# Mutating a nanobody against a RidA family protein

The target is a RidA family protein from Bacillaceae.

Target sequence: MEVIKGNLPNLGPLSVAVKKNQMFYTSVIPVYRDGSFETGDFTKQAELAFGNLQILAEDAGGSLRDIVQVTVYLTDIHDTPKMNEVWKEFFQDPYPNRATLGISSLTVPDLKIELVATAIIEQD

Starting nanobody: QVQLVESGGGLVQAGGSLRLSCAASGFSSKIIRTAWYRQAPGKEREWVAAINTGDGITKYADSVKGRFTISRDNAKNTVYLQMNSLKPEDTAVYYCYVLSKDVYWGQGTQVTVSA

The predicted pose of the binder on its target:
Amino acid sequence: MEVIKGNLPNLGPLSVAVKKNQMFYTSVIPVYRDGSFETGDFTKQAELAFGNLQILAEDAGGSLRDIVQVTVYLTDIHDTPKMNEVWKEFFQDPYPNRATLGISSLTVPDLKIELVATAIIEQD
Amino acid sequence: QVQLVESGGGLVQAGGSLRLSCAASGFSSKIIRTAWYRQAPGKEREWVAAINTGDGITKYADSVKGRFTISRDNAKNTVYLQMNSLKPEDTAVYYCYVLSKDVYWGQGTQVTVSA
């Protein structure tokens, strides 16, 4: 199993992303390379979270086009329209499979979004 | 040392055109995505357009589709925003955004569209 670090900090007893064979698994939050969190409005947080997903997919030898499924966790489900606008900044048809869920909280206070994603990244 | 150099802003009449440039240098890692954002006085920053380096896919905000074109010159490591049919509502500071191993922002270039 290969650990994919990108440039993101490790914030606990976990790997930010892993790859085994062609399967890529990650969870991403709106965190900067220096470990600070984006705690601004929802759109700023979502843009950073999806940007982090893109960094990790590229570091694994793939791209956002290899993402097959994303589960989107929102601390306020009413942010779904704003999330859809950011989603269109990063993805295009054919879109990844997606679930979008409202949750009570994330581990870090003031964070509004976390993404859990899987990809199939073929070896050359 | 990473540098983003924006140029091409200025004053233009409604219906006119401008071409913005963002020259990127000093990156030790692959540039993954380049985008343009803009912010008018008293308003939130908004996304305008983006281009992915790998697959070349371009995307646009609804407010600029059909009028603006983003493109990349790989040899010069430069991204362009061709802005046609400009409207007073396009008046803003335009910021270059680069995604690589981190997120980088330019200093911004002013675009002013007079009626």

Every structure and outcome here is a computational prediction, without experimental confirmation.

## Ser100Ile

Problem: How does Ser100Ile, in the binder's CDR3, compare with the starting parent?

Solution: It is computed to be strongly unfavorable. Serine only grazes target Ile55, and with isoleucine no reliable complex is predicted. So slight a contact does not explain the loss.

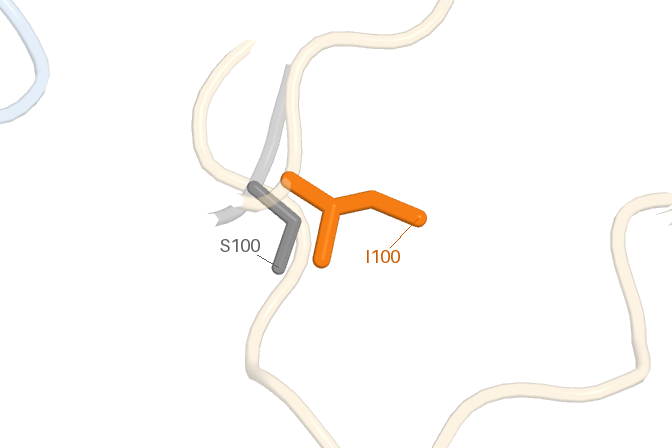
Ser100Ile, with the old side chain gray and the new orange; target residues, blue in close-ups, are too distant to appear. Only one of the repeated predictions is pictured each time, with dashes for its possible hydrogen bonds; some don't hold up in repeat predictions, and the text doesn't count them.

## Ile32Arg

Problem: What follows from Ile32Arg in CDR1?

Solution: The mutation is expected to enhance affinity. Isoleucine rests against target helix residues Gln54, Ile55 and Glu58. Arginine keeps the Ile55 contact and forms salt bridges with target Glu58 and Asp59, so a long, positive side chain appears to suit this acidic patch. This candidate becomes the parent.

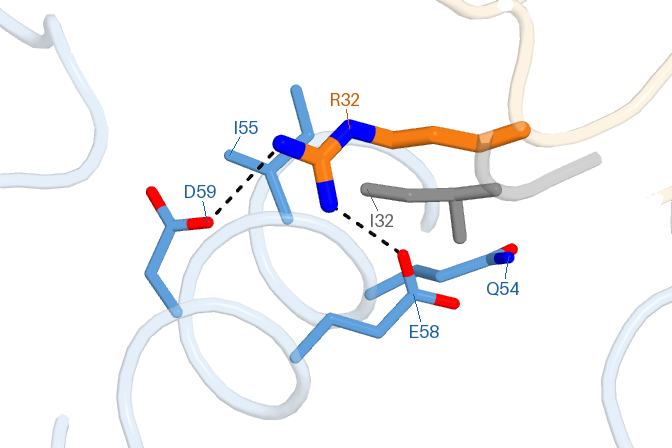
Ile32Arg beside target Gln54, Ile55, Glu58 and Asp59.

## Leu99His

Problem: How does Leu99His in CDR3 fare?

Solution: Histidine is expected to reduce affinity sharply. Leucine lies against target Gly51, Gln54 and Ile55, whereas the candidate cannot be placed with confidence. A rigid, polar ring probably fits this helix face less well than an aliphatic chain.

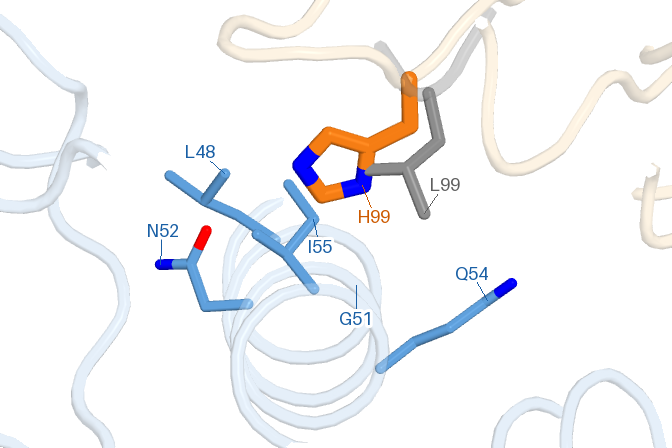
Leu99His near target Gly51, Gln54 and Ile55.

## Val103Leu

Problem: What does Val103Leu do in CDR3?

Solution: This change is computed to be favorable and is carried forward. Valine touches target Leu48, while leucine also reaches its helix neighbor Glu47. The extra carbon plausibly extends the packing.

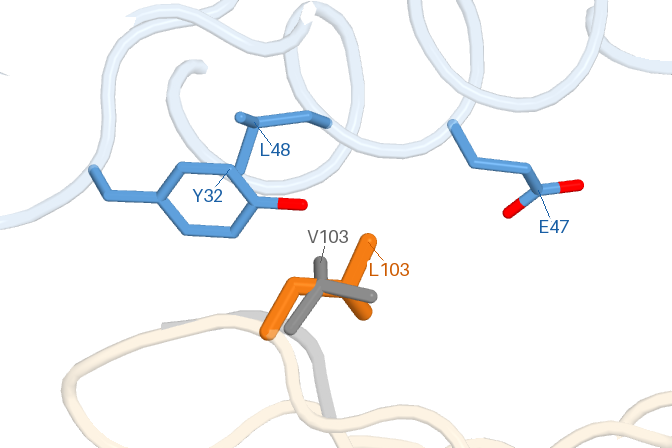
Val103Leu with target Tyr32, Glu47 and Leu48.

## Leu103Tyr

Problem: And Leu103Tyr, at the same position?

Solution: Tyrosine is expected to reduce affinity, so leucine stays. The ring keeps both contacts, touches target Gly51 and hydrogen bonds to target Glu47. However, binder Tyr97 loses its hydrogen bonds to target Glu47 and Glu89, suggesting that the larger residue gains at a neighbor's expense.

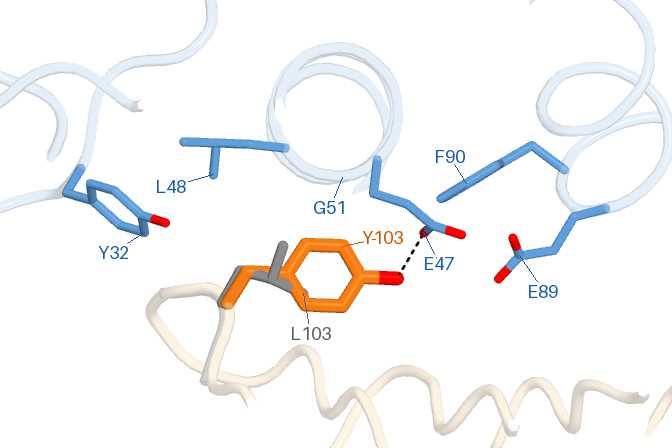
Leu103Tyr among target Glu47, Leu48, Gly51 and Glu89.

## Asp102Trp

Problem: What is the effect of Asp102Trp in CDR3?

Solution: The candidate is computed to be highly unfavorable. Aspartate sits against target loop residues Tyr32 and Arg33, hydrogen bonding to the latter's backbone. Tryptophan yields no dependable arrangement, perhaps because its bulk cannot reproduce that compact polar fit.

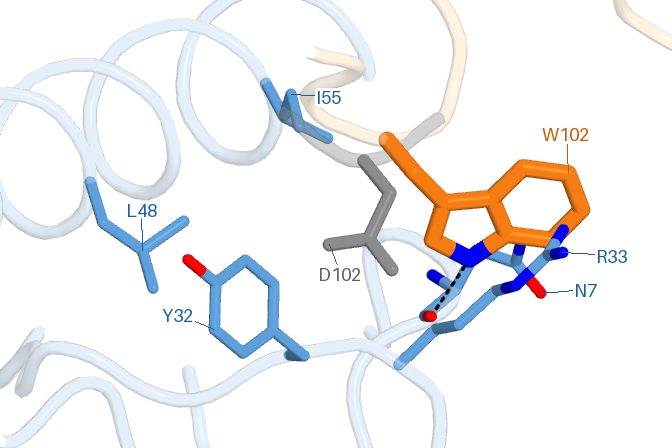
Asp102Trp near target Asn7, Tyr32 and Arg33.

## Arg32Met and Asn52Phe

Problem: How do Arg32Met in CDR1 and Asn52Phe in CDR2 act together?

Solution: They are expected to reduce affinity greatly, and the binder's placement becomes uncertain. Methionine cannot make arginine's salt bridges to target Glu58 and Asp59, nor phenylalanine the asparagine's hydrogen bond to target Gln54. Either loss could be responsible.

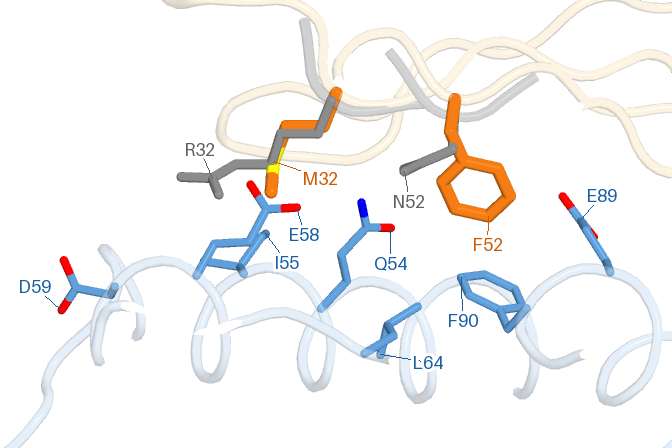
Arg32Met and Asn52Phe with target Gln54, Glu58 and Asp59.

## Asn52Asp and Lys101Ser

Problem: What comes of pairing Asn52Asp in CDR2 with Lys101Ser in CDR3?

Solution: The pair is computed to be favorable, giving a new parent. Aspartate preserves the hydrogen bond to target Gln54, though it approaches the like-charged target Glu58. Serine removes a positive charge near target Arg33 and only brushes the surface. Relief of that repulsion may help, but neither mutation is tested alone.

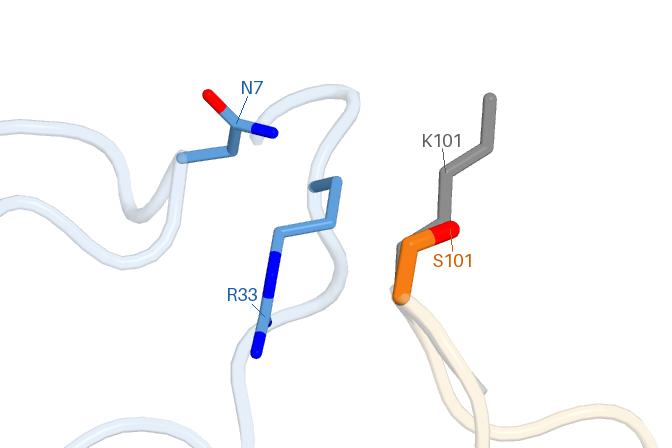
Lys101Ser beside target Asn7 and Arg33.

## Ser28Thr, Ser29Gly and Lys59Tyr

Problem: How do Ser28Thr and Ser29Gly in CDR1 fare with Lys59Tyr in CDR2?

Solution: Together they are expected to enhance affinity, and all three are kept. Binder positions 28 and 29 make no lasting target contact before or after. Lysine hydrogen bonds to target Gln92 and the backbone of Glu89 and Phe90; tyrosine instead lies along target residues 89 to 92, where a helix becomes a loop. Binder Arg45 also gains a salt bridge with target Glu47. The ring's broad packing may contribute, although the credit cannot be divided.

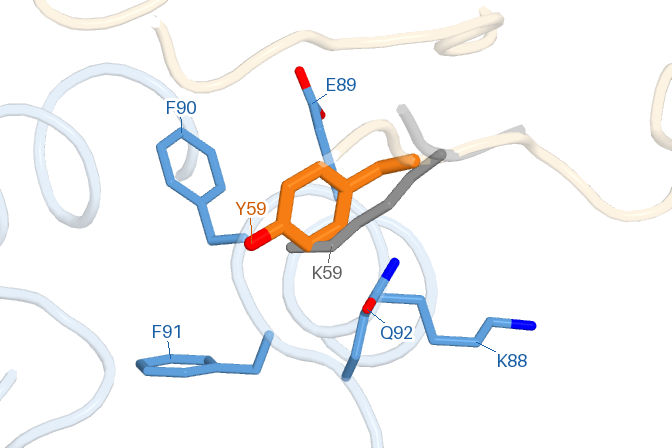
Lys59Tyr along target Lys88 through Gln92.

## Thr28Leu and Asp55Ser

Problem: What happens with Thr28Leu in CDR1 plus Asp55Ser in CDR2?

Solution: This combination is computed to be unfavorable. Binder position 28 still has no stable contact. Aspartate forms a salt bridge with target Arg65 that serine loses, a likely but unisolated cause.

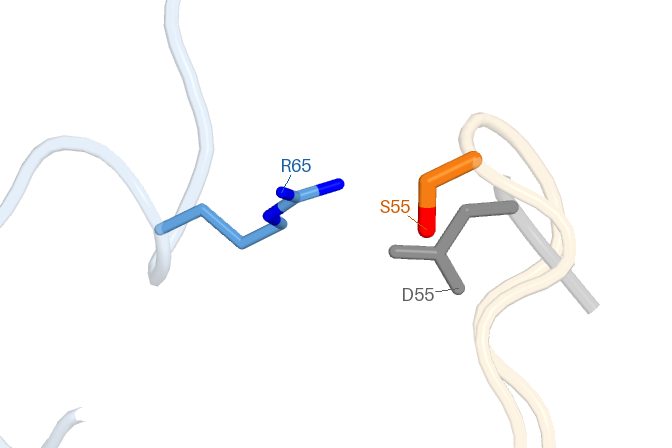
Asp55Ser beside target Arg65.

## Arg32Tyr, Arg33His and Asp102Leu

Problem: How does the binder respond to Arg32Tyr and Arg33His in CDR1 with Asp102Leu in CDR3?

Solution: The trio is expected to reduce affinity steeply, and no trustworthy complex emerges. In the parent, binder Arg32 pairs with target Glu58 and Asp59, binder Arg33 hydrogen bonds to target Gln54 and the Glu89 backbone, and binder Asp102 holds the backbone of target Arg33. Disrupting any of these polar links could matter.

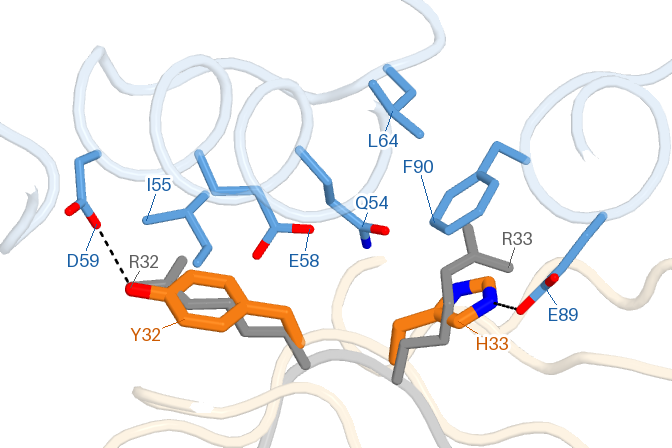
Arg32Tyr and Arg33His with target Gln54, Glu58, Asp59 and Glu89.

## Ile57Tyr, Tyr59Lys and Leu99Tyr

Problem: What results from Ile57Tyr and Tyr59Lys in CDR2 with Leu99Tyr in CDR3?

Solution: The set is computed to be very unfavorable, with no confidently modelled interface. Binder Ile57 only skims target Arg65 and Gln92, but binder Tyr59 covers target residues 89 to 92, and binder Leu99 nestles beside target Gly51. Lost packing or crowding may be involved; the individual effects are unknown.

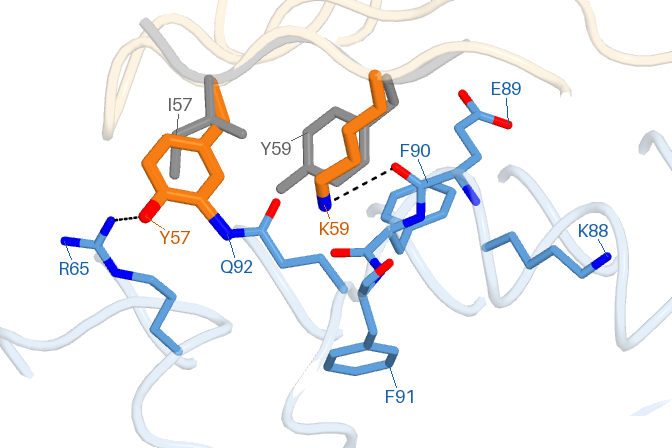
Tyr59Lys and Ile57Tyr near target Arg65 and Lys88 through Gln92.

## Tyr59Ile

Problem: What does Tyr59Ile in CDR2 do alone?

Solution: Isoleucine is expected to reduce affinity. It retains contact with target Gln92 but gives up target Glu89, Phe90 and Phe91, and the backbone of binder Thr58 loses its hydrogen bond to Gln92. The shorter, branched chain apparently cannot span this surface.

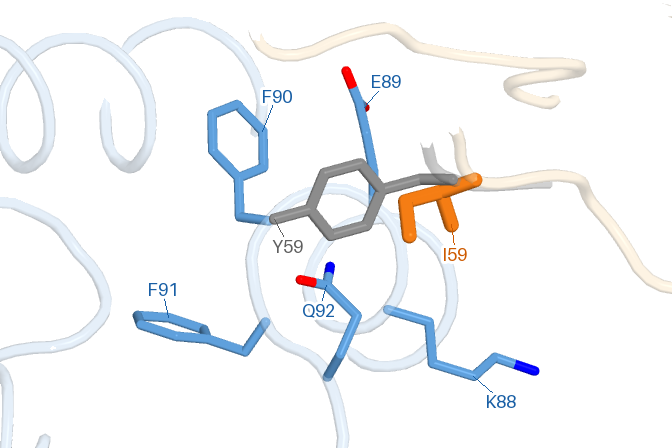
Tyr59Ile along target Lys88 through Gln92.

## Arg33Ser

Problem: How does Arg33Ser in the binder's CDR1 fare?

Solution: On its own, it is computed to be strongly unfavorable. Arginine hydrogen bonds to target Gln54 and the Glu89 backbone while leaning on target Phe90. Serine leaves the binding geometry unresolved, probably because it is too short to link these helices.

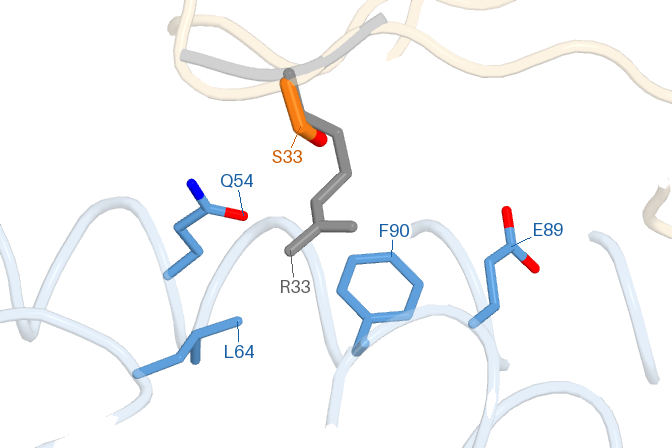
Arg33Ser, overlaid on the parent's pose, with target Gln54, Leu64, Glu89 and Phe90.

## Arg33Val, Tyr97Lys and Leu103Met

Problem: What about Arg33Val in CDR1 with Tyr97Lys and Leu103Met in CDR3?

Solution: These mutations are expected to reduce affinity severely, and the candidate has no reliable placement. They replace the bridging arginine, a tyrosine that touches target Glu47 and hydrogen bonds to Glu89, and the leucine against target Leu48. Arg33Ser suggests that losing the arginine could suffice, though the others may contribute.

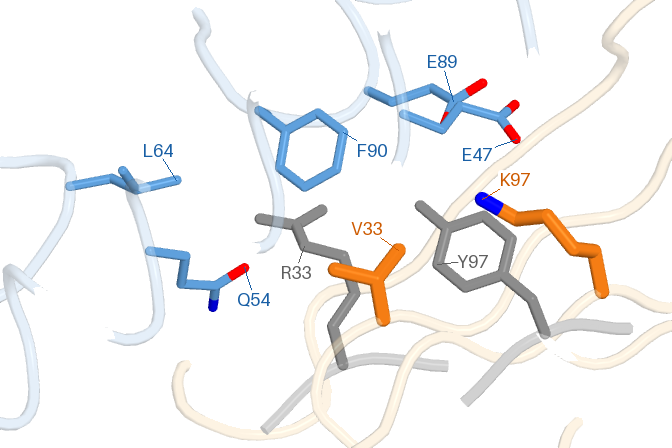
Arg33Val and Tyr97Lys with target Glu47, Gln54, Glu89 and Phe90.

## Ala50Met and Leu103Pro

Problem: How do Ala50Met in CDR2 and Leu103Pro in CDR3 combine?

Solution: The result is computed to be highly unfavorable. Methionine, like alanine, scarcely reaches target Glu89, while proline keeps target Leu48 and adds target Tyr32, so these contacts explain little. Binder Trp47 does lose its hold on target Glu85, and proline may strain CDR3, but neither mutation can be singled out.

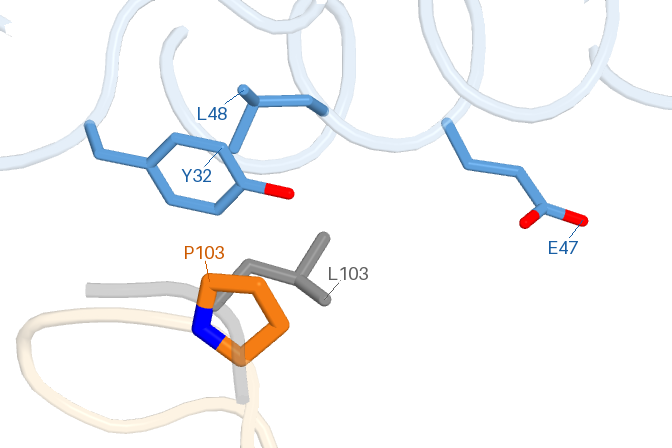
Leu103Pro with target Tyr32, Glu47 and Leu48.

## The mutations carried forward

The best design combines Ser28Thr, Ser29Gly, Ile32Arg, Asn52Asp, Lys59Tyr, Lys101Ser and Val103Leu. Together they are expected to enhance affinity greatly over the start, and the interface is predicted with confidence.

Final sequence: QVQLVESGGGLVQAGGSLRLSCAASGFTGKIRRTAWYRQAPGKEREWVAAIDTGDGITYYADSVKGRFTISRDNAKNTVYLQMNSLKPEDTAVYYCYVLSSDLYWGQGTQVTVSA

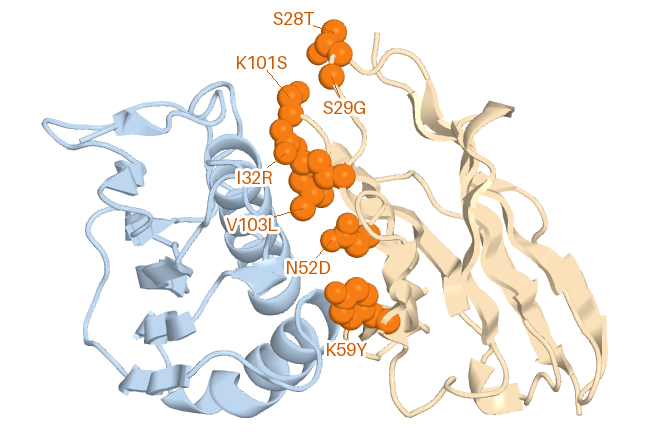
The final complex, with the target pale blue, the binder pale orange and mutated side chains as orange spheres.

## What the predictions favor

On this largely acidic surface, the predictions favor two binder arginines: position 32 pairs with target Glu58 and Asp59, and position 33 links target Gln54 to the Glu89 backbone. For packing, they favor leucines at binder positions 99 and 103 and a broad tyrosine at 59.

Short polar residues support these anchors. Binder Asp102 holds a target loop, and combined mutations suggest keeping Asp55 opposite target Arg65, a hydrogen bonding residue at binder position 52 and a small neutral one at 101. Binder Tyr97 and framework residues, including Arg45 and Trp47, extend the modelled interface.

The predictions disfavor removing either arginine, shrinking binder Tyr59, putting isoleucine at binder position 100, or introducing rings at 99, 102 or 103. Extra contacts at one position may not pay when a neighbor loses its own.